# Shaping an antibody against a TIGR03067 domain-containing protein

Target, a bacterial TIGR03067 domain-containing protein: MKSKKIFTVLAILMIAFLHGCGKKAVFPDELIGTWKRADSKYERIFLELTQEKIIFGTLEGEVNAHTIKKIKKEKVPGTEEILYTVTYENIEGKEFKFPFYFNPENGGSVRFQNQPEIVWIKEKN

Starting antibody Fv: VH: QVQLQQPGAEVVKPGASVRLSCKASGYDFSFYYMNWVKQRPGQGLEWIGNITAFFDSINHNEKFKSKATLTADTSSSTAYMQLSSLTSDDSAVYYCARSEIMNGYFDYWGQGTTLTVSS VL: DVQMTQSPASLSVSVGETVTITCRASENIDDQVAWYQQKQGKSPQLLVYAADYLAAGVPSRFSGSGSGTQYSLKINSLQSEDFGSYYCQHGYGSQYTFGSGTKLEIK

Modelled complex:
């Protein structure tokens, strides 16, 4: 348990650093880190956001990582939400968009525009 | 190469059930949605629903909720759709199509299975 | 439940012409629109996503546009291989709907 979890985190951080910080988009600090579903039934999956990657993973060690190419953000009128639209390169090398809402209230939350019923909350240290 | 492999045709009798398959290759099946789309002869496209192992999630178009049952076998990278209580209205081409969990765009499609419901 | 109203239902046009196909969503879908091409007897193929982004490998004569509830697909300088059917699709939320389709026939 302990060694598997530590290895997974270290591998993800190593992948992020390999890409460097050149002309790549930058997430603000409050988005960087590991996010878990708010529904405790699904504790085995996570979302990791780094400066260069969007990473989906499981506690069993499976990882699916996508390279960030560009970040755009805009306030959602009449709400506290910020809409982030990330241009990413998938594992086949093709570019797509990933729009998600960030709500900075209540400790911060993320929800995907195409799955707004799934709420992600930031994992504490 | 991403590929979605479907049988070309199925012939079944009214009132029966059928299970259509979609075998995926070239990507990590568990991290994507598999979508199902119906097309009657000479008609447009209808989204039936999708499934993904990552979220342990199934979504249906309400029209198909009682008609279609979606399952997946991650060990064989295969999605299944069972259609029940078949009638002639169920005769159609059924496509599977992949989408990433971050968006709802169908970037790879199977060749489709032509289902014929006849006595 | 978002409805997509696509028009026209069909077009008869000559090679070299420019065509525009429109799609109206019943509510704001925040550019979550894709366009697909389906040639006779073939599977659909993704042309445009997020309203105006070309999918990989799609010729630059195709373009998407629009916002809010109104979206369009434009084909400049039509080629003989472009005939077939075209569908819009919304991807907002966890539910998806296709437009009724546009059959593009060569005159």
């Amino acid at each position: 348990m302990k060694s598997k979890k530590i290895f997974t985190v270290l591998a993800i951080l190593m992948i992020a650093f390999l890409h460097g910080c050149g002309k790549k988009a930058v997430f603000p600090d409050e988005l960087i880190g590991t996010w878990k579903r708010a529904d405790s039934k699904y504790e085995r999956i996570f979302l990791e956001l780094t400066q260069e990657k969007i990473i989906f993973g499981t506690l069993e060690g499976e990882v699916n990582a996508h390279t960030i190419k560009k970040i755009k953000k805009e306030k959602v009128p009449g709400t506290e939400e910020i809409l982030y639209t990330v241009t990413y390169e998938n594992i086949e090398g093709k570019e797509f968009k990933f729009p998600f809402y960030f709500n900075p209230e209540n400790g911060g939350s993320v929800r995907f525009q195409n799955q707004p019923e799934i709420v992600w909350i930031k994992e504490k240290n | 190469q991403v590929q979605l492999q479907q049988p070309g045709a199925e012939v079944v009798k009214p009132g029966a059930s059928v299970r259509l398959s979609c075998k995926a290759s070239g990507y990590d099946f568990s991290f994507y949605y598999m979508n199902w789309v119906k097309q009657r002869p000479g008609q447009g496209l209808e989204w039936i629903g999708n499934i993904t192992a990552f979220f342990d999630s199934i979504n249906h178009n309400e029209k198909f909720k009682s008609k279609a049952t979606l399952t997946a076998d991650t060990s064989s990278s295969t999605a299944y759709m069972q259609l029940s209580s078949l009638t002639s209205d169920d005769s159609a081409v059924y496509y599977c199509a992949r989408s990433e969990i971050m968006n709802g765009y169908f970037d790879y499609w199977g060749q489709g299975t032509t289902l014929t419901v006849s006595s | 439940d978002v409805q997509m109203t696509q028009s026209p239902a069909s077009l008869s046009v000559s090679v070299g012409e420019t065509v525009t196909i429109t799609c109206r969503a019943s509510e704001n879908i925040d550019d979550q629109v894709a366009w697909y091409q389906q040639k006779q007897g073939k599977s659909p193929q993704l042309l445009v996503y997020a309203a105006d982004y070309l999918a990989a490998g799609v010729p630059s004569r195709f373009s998407g546009s629009g916002s809010g509830t109104q979206y369009s697909l434009k084909i400049n300088s039509l080629q003989s291989e472009d005939f077939g059917s075209y569908y819009c699709q919304h991807g907002y939320g966890s539910q998806y709907t296709f437009g009724s389709g546009t059959k593009l026939e060569i005159k």

The site spans strands bearing target Phe56, Tyr88, Phe96 and Trp120, flanked by polar loops around Glu92 and Gln113 to Gln115. Antibody residues are marked HC (heavy chain) or LC (light chain), and unmarked residues belong to the target. Numbering is sequential along each chain.

Every structure and change in binding described here is predicted by computation, not measured. Each mutant is built on and compared with the working design, the best one so far.

## The heavy-chain loops and the central strands

Problem: What does HC Tyr33Phe do in CDR-H1?

Solution: Computed binding stays about level. The ring still rests on target Gln115 but loses its hydrogen bond there, while HC Asp56 gains one to Tyr42. The hydroxyl appears dispensable, and the change is not kept.

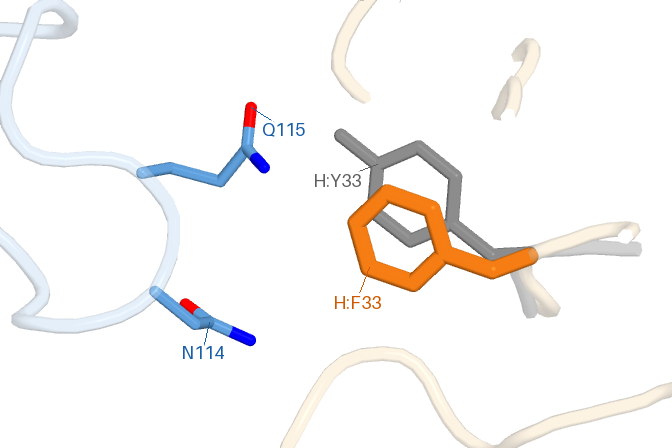
HC Tyr33Phe beside target Asn114 and Gln115, with the old side chain gray, the new one orange and target residues blue. The close-ups each come from a single predicted structure, whose polar contacts are dashed; the description keeps to bonds found in a majority of the models.

Problem: How do HC Glu100Pro and HC Ile101Val in CDR-H3 fare with LC Gly93Ser in CDR-L3?

Solution: The mutant underperforms badly in silico. Proline cannot supply the glutamate's hydrogen bonds to target Tyr88 and Asn90, the shorter valine loses contact with Phe56, and serine gives up the backbone bond to Gln113. Any of these losses could contribute.

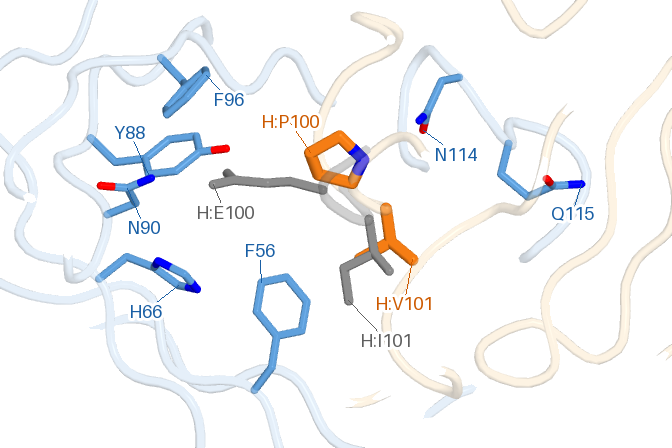
HC Glu100Pro and HC Ile101Val among target Phe56, Tyr88, Asn90 and Asn114.

Problem: What follows from HC Phe31Tyr in CDR-H1?

Solution: Computed binding goes down. Phenylalanine lies against target Phe56, Gly57, Glu62, Val63 and Asn64. Tyrosine hydrogen-bonds to the Glu62 backbone but stops packing against Glu62 and Val63, which suggests that close fit is worth more here than a polar contact.

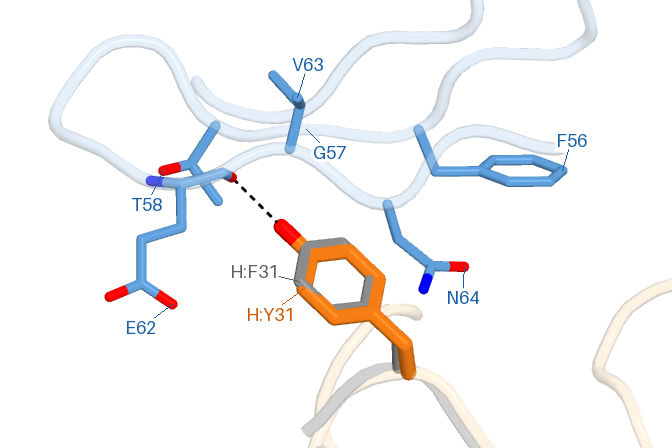
HC Phe31Tyr with target Phe56, Gly57, Glu62, Val63 and Asn64.

Problem: What happens with HC Asp56Ile in CDR-H2, HC Ile101His in CDR-H3 and LC Gln32His in CDR-L1?

Solution: The predicted effect is strongly negative. Beforehand, the aspartate grazes target Tyr42, the isoleucine meets Phe56 and the glutamine hydrogen-bonds to Gln113. The mutant cannot be placed reliably on the target, so its contacts offer no explanation.

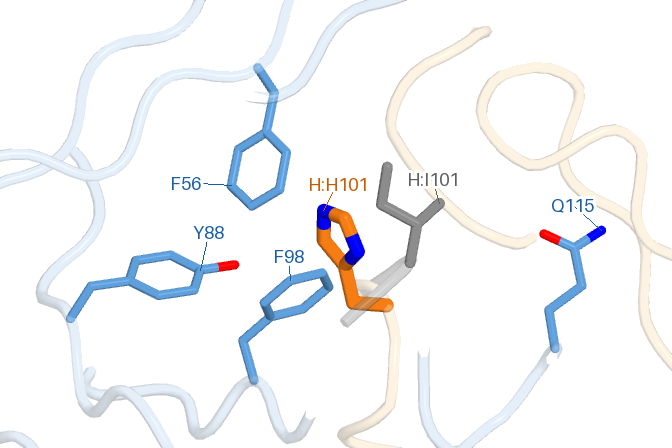
HC Ile101His near target Phe56, Tyr88, Phe98 and Gln115.

Problem: Does HC Ile101Leu, which moves a side-chain branch in CDR-H3, matter?

Solution: It is predicted to improve binding and joins the working design. Like isoleucine, leucine touches target Phe56 and bonds through its backbone to Asn114. Elsewhere, LC Asp30 gains a hydrogen bond to Gln113, HC Glu100 no longer sits near the like-charged Glu92, and LC Ala56 leaves Lys94. Leucine's shape may let the surrounding interface settle more comfortably.

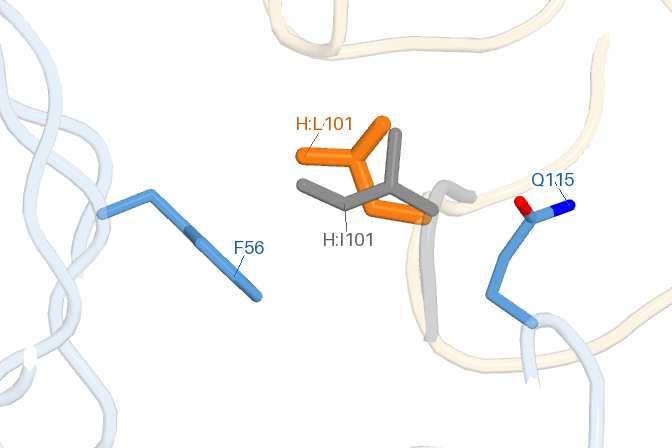
HC Ile101Leu beside target Phe56 and Gln115.

## The loops around target Gln113 and Glu92

Problem: What comes of removing a CDR-L1 charge with LC Asp30Asn?

Solution: The predicted effect is neutral, and aspartate stays. Either side chain hydrogen-bonds to target Gln113, with asparagine also resting against it. This uncharged partner apparently has no need of a negative charge.

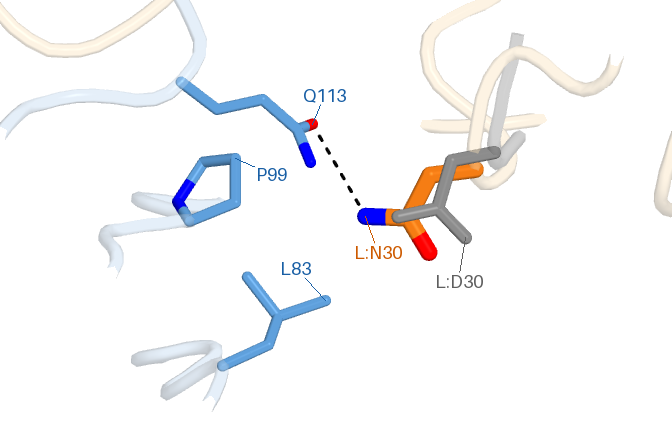
LC Asp30Asn with target Leu83, Pro99 and Gln113.

Problem: How does HC Arg98Lys in CDR-H3 combine with LC Tyr92Ile and LC Gly93Leu in CDR-L3?

Solution: Computed binding hardly moves, and the changes are left out. The arginine's salt bridge to target Glu92 disappears, as do the tyrosine's packing and the glycine's backbone bond at Gln113. New contacts may compensate: leucine reaches Pro116, HC Tyr32 hydrogen-bonds to Asn64, and HC Tyr108 to Glu92.

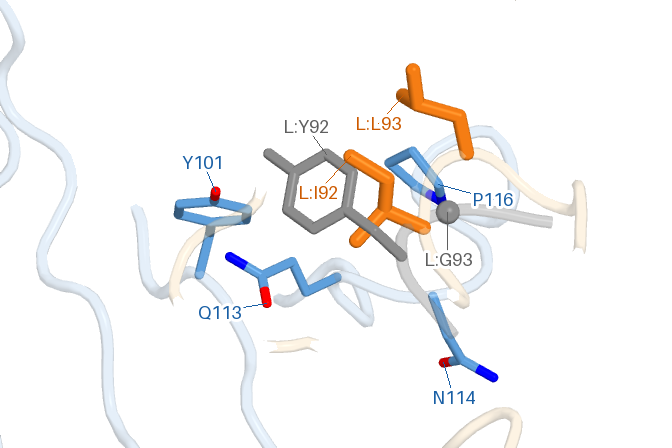
LC Gly93Leu and LC Tyr92Ile near target Tyr101, Gln113, Asn114 and Pro116.

Problem: What results from HC Tyr27His and HC Tyr32Asn in CDR-H1, plus HC Tyr108His in CDR-H3?

Solution: This mutant underperforms in silico. HC His108 contacts target Glu92 in place of the tyrosine's hydrogen bond and packing with Lys94. HC Asn32 loses the tyrosine's glancing contacts, HC His27 remains peripheral, and HC Asn103 loses its bond to the Lys97 backbone. The smaller side chains may support this edge less well.

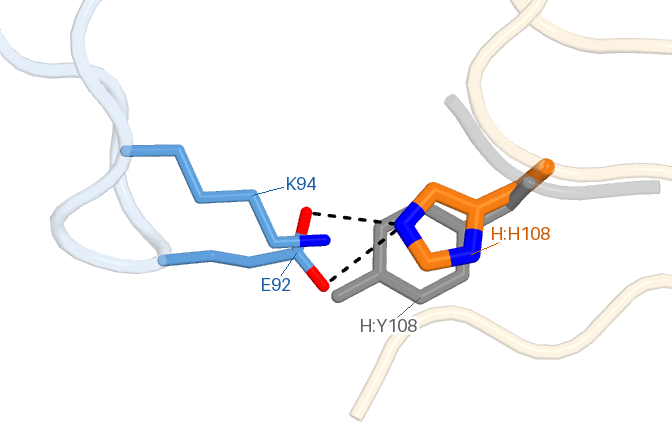
HC Tyr108His beside target Glu92 and Lys94.

## The light-chain framework against target Phe96

Problem: What does LC Tyr49Phe do in the framework?

Solution: It ties with the working design in silico, so tyrosine remains. The hydrogen bond to the target Glu95 backbone goes, but the ring still lies along Glu95 and Phe96 and now meets Lys97. The ring probably matters more than its hydroxyl.

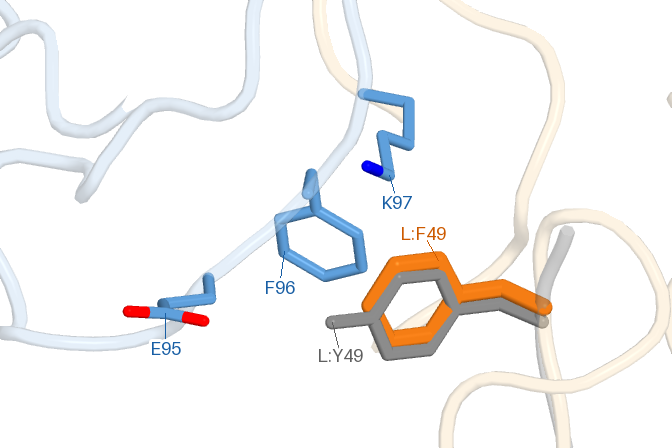
LC Tyr49Phe with target Glu95, Phe96 and Lys97.

Problem: What does LC Tyr49Lys do at the same position?

Solution: Computed binding goes down sharply. Lysine still touches target Phe96 but loses Glu95, and the antibody shifts, separating HC Arg98 from Glu92 and HC Glu100 from Tyr88. A flexible, charged chain seems a poor substitute for the flat support that either aromatic ring provides.

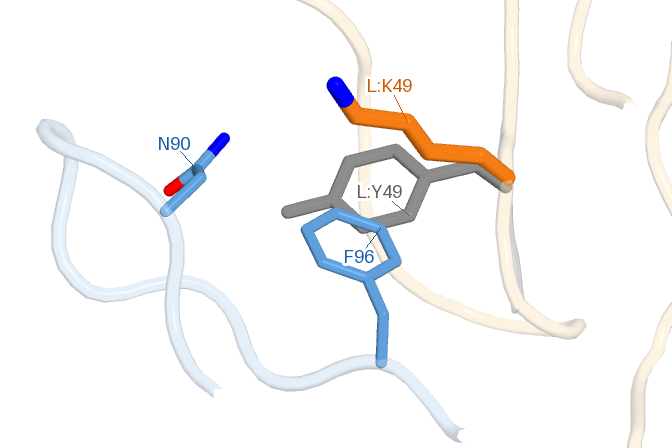
LC Tyr49Lys near target Asn90 and Phe96, with the old binder laid onto the new pose.

## The hydrophobic face and its edges

Problem: How do HC Gly26Asn, HC Phe54Ile and HC Asp107Arg, one in each heavy-chain CDR, fare together?

Solution: They are predicted to impair binding severely. In the working design, the phenylalanine covers target Ile45, Phe56 and Gly57, the aspartate touches Phe96 near Glu92, and the glycine skims Glu92. No dependable arrangement emerges for the mutant, leaving the cause unresolved.

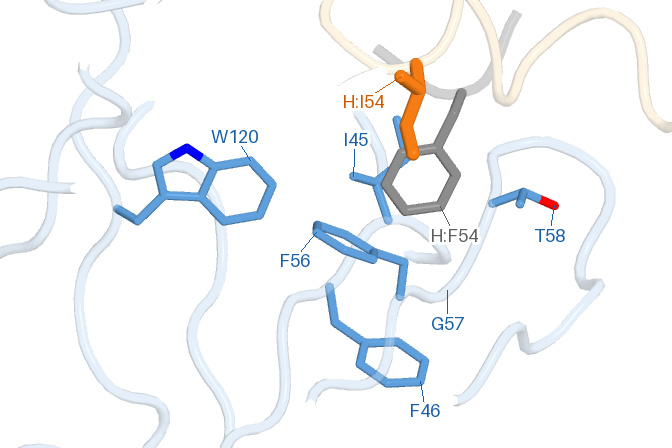
HC Phe54Ile among target Ile45, Phe56, Gly57 and Trp120.

Problem: What follows from HC Met102Thr and HC Tyr108Trp in CDR-H3, with LC Tyr53Ser in CDR-L2?

Solution: Predicted binding is essentially unchanged, and none is adopted. Methionine fills a pocket of target Ile54, Phe56, His66, Tyr88 and Phe98. Threonine keeps Phe56 and Phe98 and hydrogen-bonds to Tyr88, perhaps offsetting its shorter reach. Tryptophan loses the hydrogen bond to Lys94, while serine retains the one to Lys97 without the ring's packing.

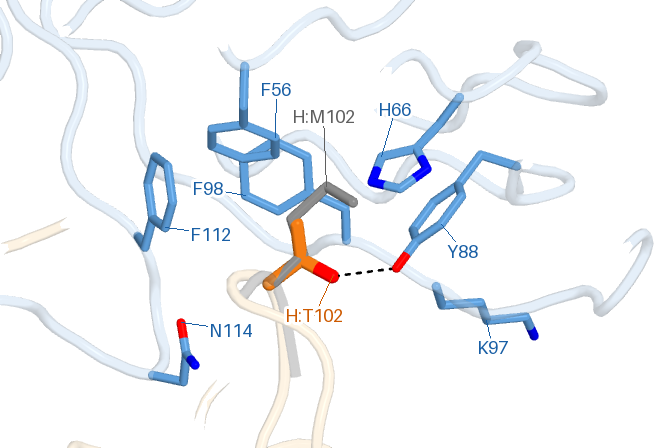
HC Met102Thr with target Phe56, His66, Tyr88 and Phe98.

Problem: What happens when HC Leu101Lys adds a charge to CDR-H3?

Solution: The mutant underperforms by a wide margin in silico. Lysine preserves the contacts with target Phe56 and Asn114 and adds hydrogen bonds to Asn64 and His66. However, HC Phe54 loses Ile45, HC Asn103 loses Lys97 and HC Asp107 loses Phe96. Placing a charge against this hydrophobic surface plausibly costs more than the new bonds return.

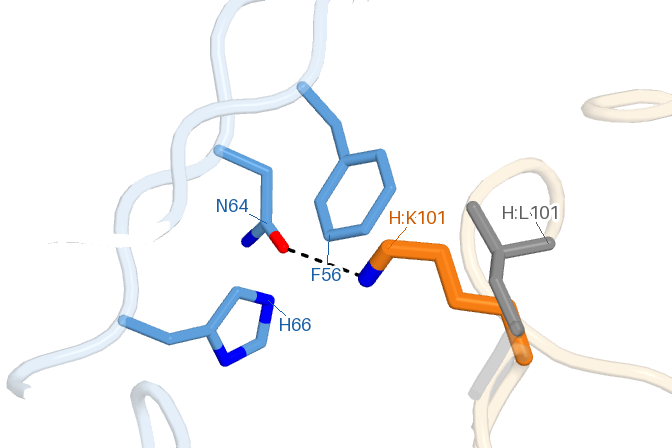
HC Leu101Lys beside target Phe56, Asn64 and His66.

Problem: What is the effect of HC Ser30Trp, HC Phe54Tyr and HC Asp107Ser, spread across the heavy-chain CDRs?

Solution: Computed binding holds about steady, and the working design stands. Tryptophan reaches target Thr58, and tyrosine keeps the phenylalanine's packing while hydrogen-bonding to the backbones of Phe46 and Gly57. Serine removes a negative charge near Glu92 but loosens the contact with Phe96. Gains and losses may cancel.

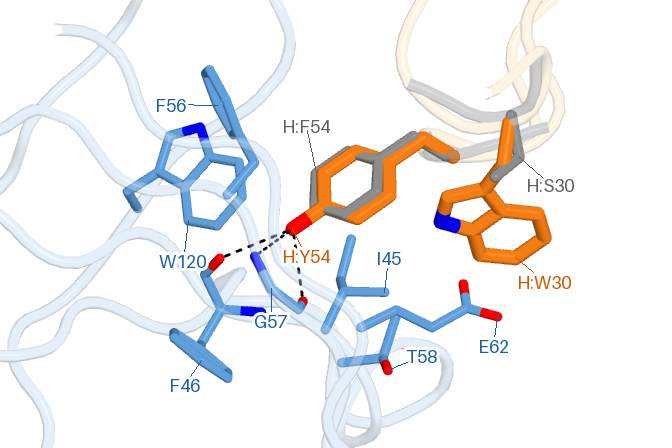
HC Phe54Tyr and HC Ser30Trp near target Ile45, Phe46, Phe56, Gly57 and Thr58.

Problem: How does HC Tyr33Gln in CDR-H1 combine with HC Phe54His and HC Asp56Ile in CDR-H2?

Solution: The predicted effect is large and negative. The original residues contact target Gln115, the patch around Ile45 and Phe56, and Tyr42, respectively. Making the aromatic positions more polar may be costly, but the mutant's placement is too uncertain to tell.

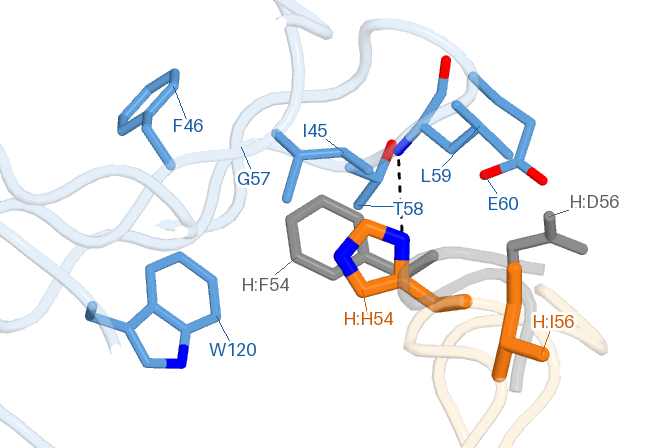
HC Phe54His and HC Asp56Ile with target Ile45, Phe46, Gly57 and Trp120.

Problem: What results from HC Tyr33Phe in CDR-H1, HC Phe55Leu in CDR-H2 and HC Asp107Glu in CDR-H3?

Solution: The mutant outperforms the working design in silico, and all three changes carry forward. The longer glutamate keeps target Phe96, avoids Glu92 and forms a salt bridge with Lys94. Leucine retains Ile118, Trp120 and the backbone bond to Arg37, while releasing Phe112 and Gln115. HC Phe33 again rests on Gln115 without a hydrogen bond. The salt bridge is a plausible contributor, but its effect is not isolated.

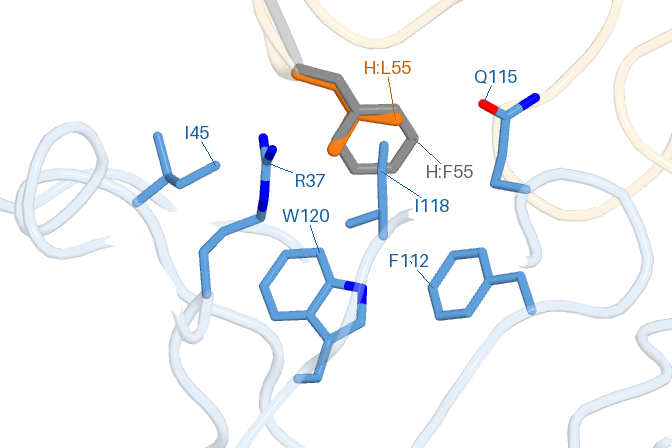
HC Phe55Leu among target Arg37, Phe112, Gln115, Ile118 and Trp120.

Problem: What does HC Leu55Gly do in CDR-H2?

Solution: It is predicted to impair binding greatly, so leucine stays. Glycine makes no lasting contact, losing both the packing on target Ile118 and Trp120 and the backbone bond to Arg37. A bulky nonpolar side chain probably covers this patch and also steadies the loop.

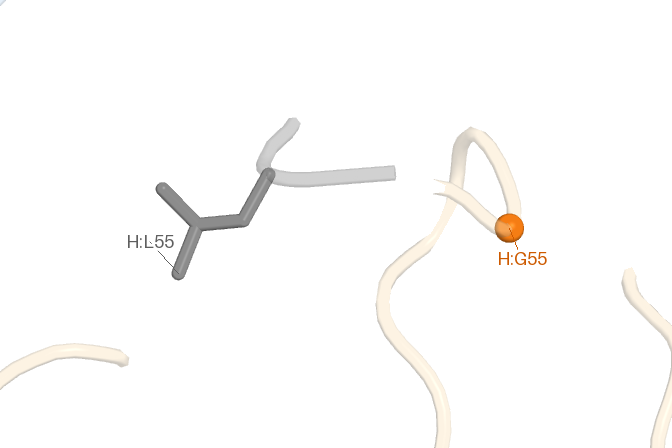
HC Leu55Gly, with the old binder laid onto the new pose and no target residue close enough to draw.

## The whole interface

The best design carries HC Tyr33Phe, HC Phe55Leu, HC Ile101Leu and HC Asp107Glu. It far outperforms the starting antibody in silico, and its interface is modelled with confidence.

Final sequence: VH: QVQLQQPGAEVVKPGASVRLSCKASGYDFSFYFMNWVKQRPGQGLEWIGNITAFLDSINHNEKFKSKATLTADTSSSTAYMQLSSLTSDDSAVYYCARSELMNGYFEYWGQGTTLTVSS VL: DVQMTQSPASLSVSVGETVTITCRASENIDDQVAWYQQKQGKSPQLLVYAADYLAAGVPSRFSGSGSGTQYSLKINSLQSEDFGSYYCQHGYGSQYTFGSGTKLEIK

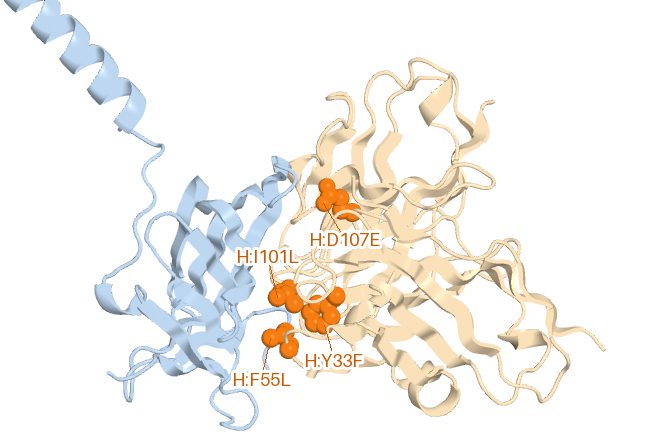
The final complex, with the target pale blue, the binder pale orange and side chains that differ from the start as orange spheres.

The predictions favor nonpolar side chains over the target's strands: leucine at HC 101 and phenylalanine at HC 31 against Phe56, a substantial hydrophobic residue at HC 55 against Ile118 and Trp120, and an aromatic ring at LC 49 against Phe96. Phenylalanine or tyrosine appears to suit HC 54, although that evidence comes only from combined changes.

Around this core, the favored design pairs HC Glu100 with Tyr88 and Asn90, and HC Glu107 with Lys94. The hydroxyls at HC 33 and LC 49 and the charge at LC 30 appear optional. The predictions argue against lysine at HC 101 or LC 49, glycine at HC 55 and tyrosine at HC 31, even where the change adds a hydrogen bond.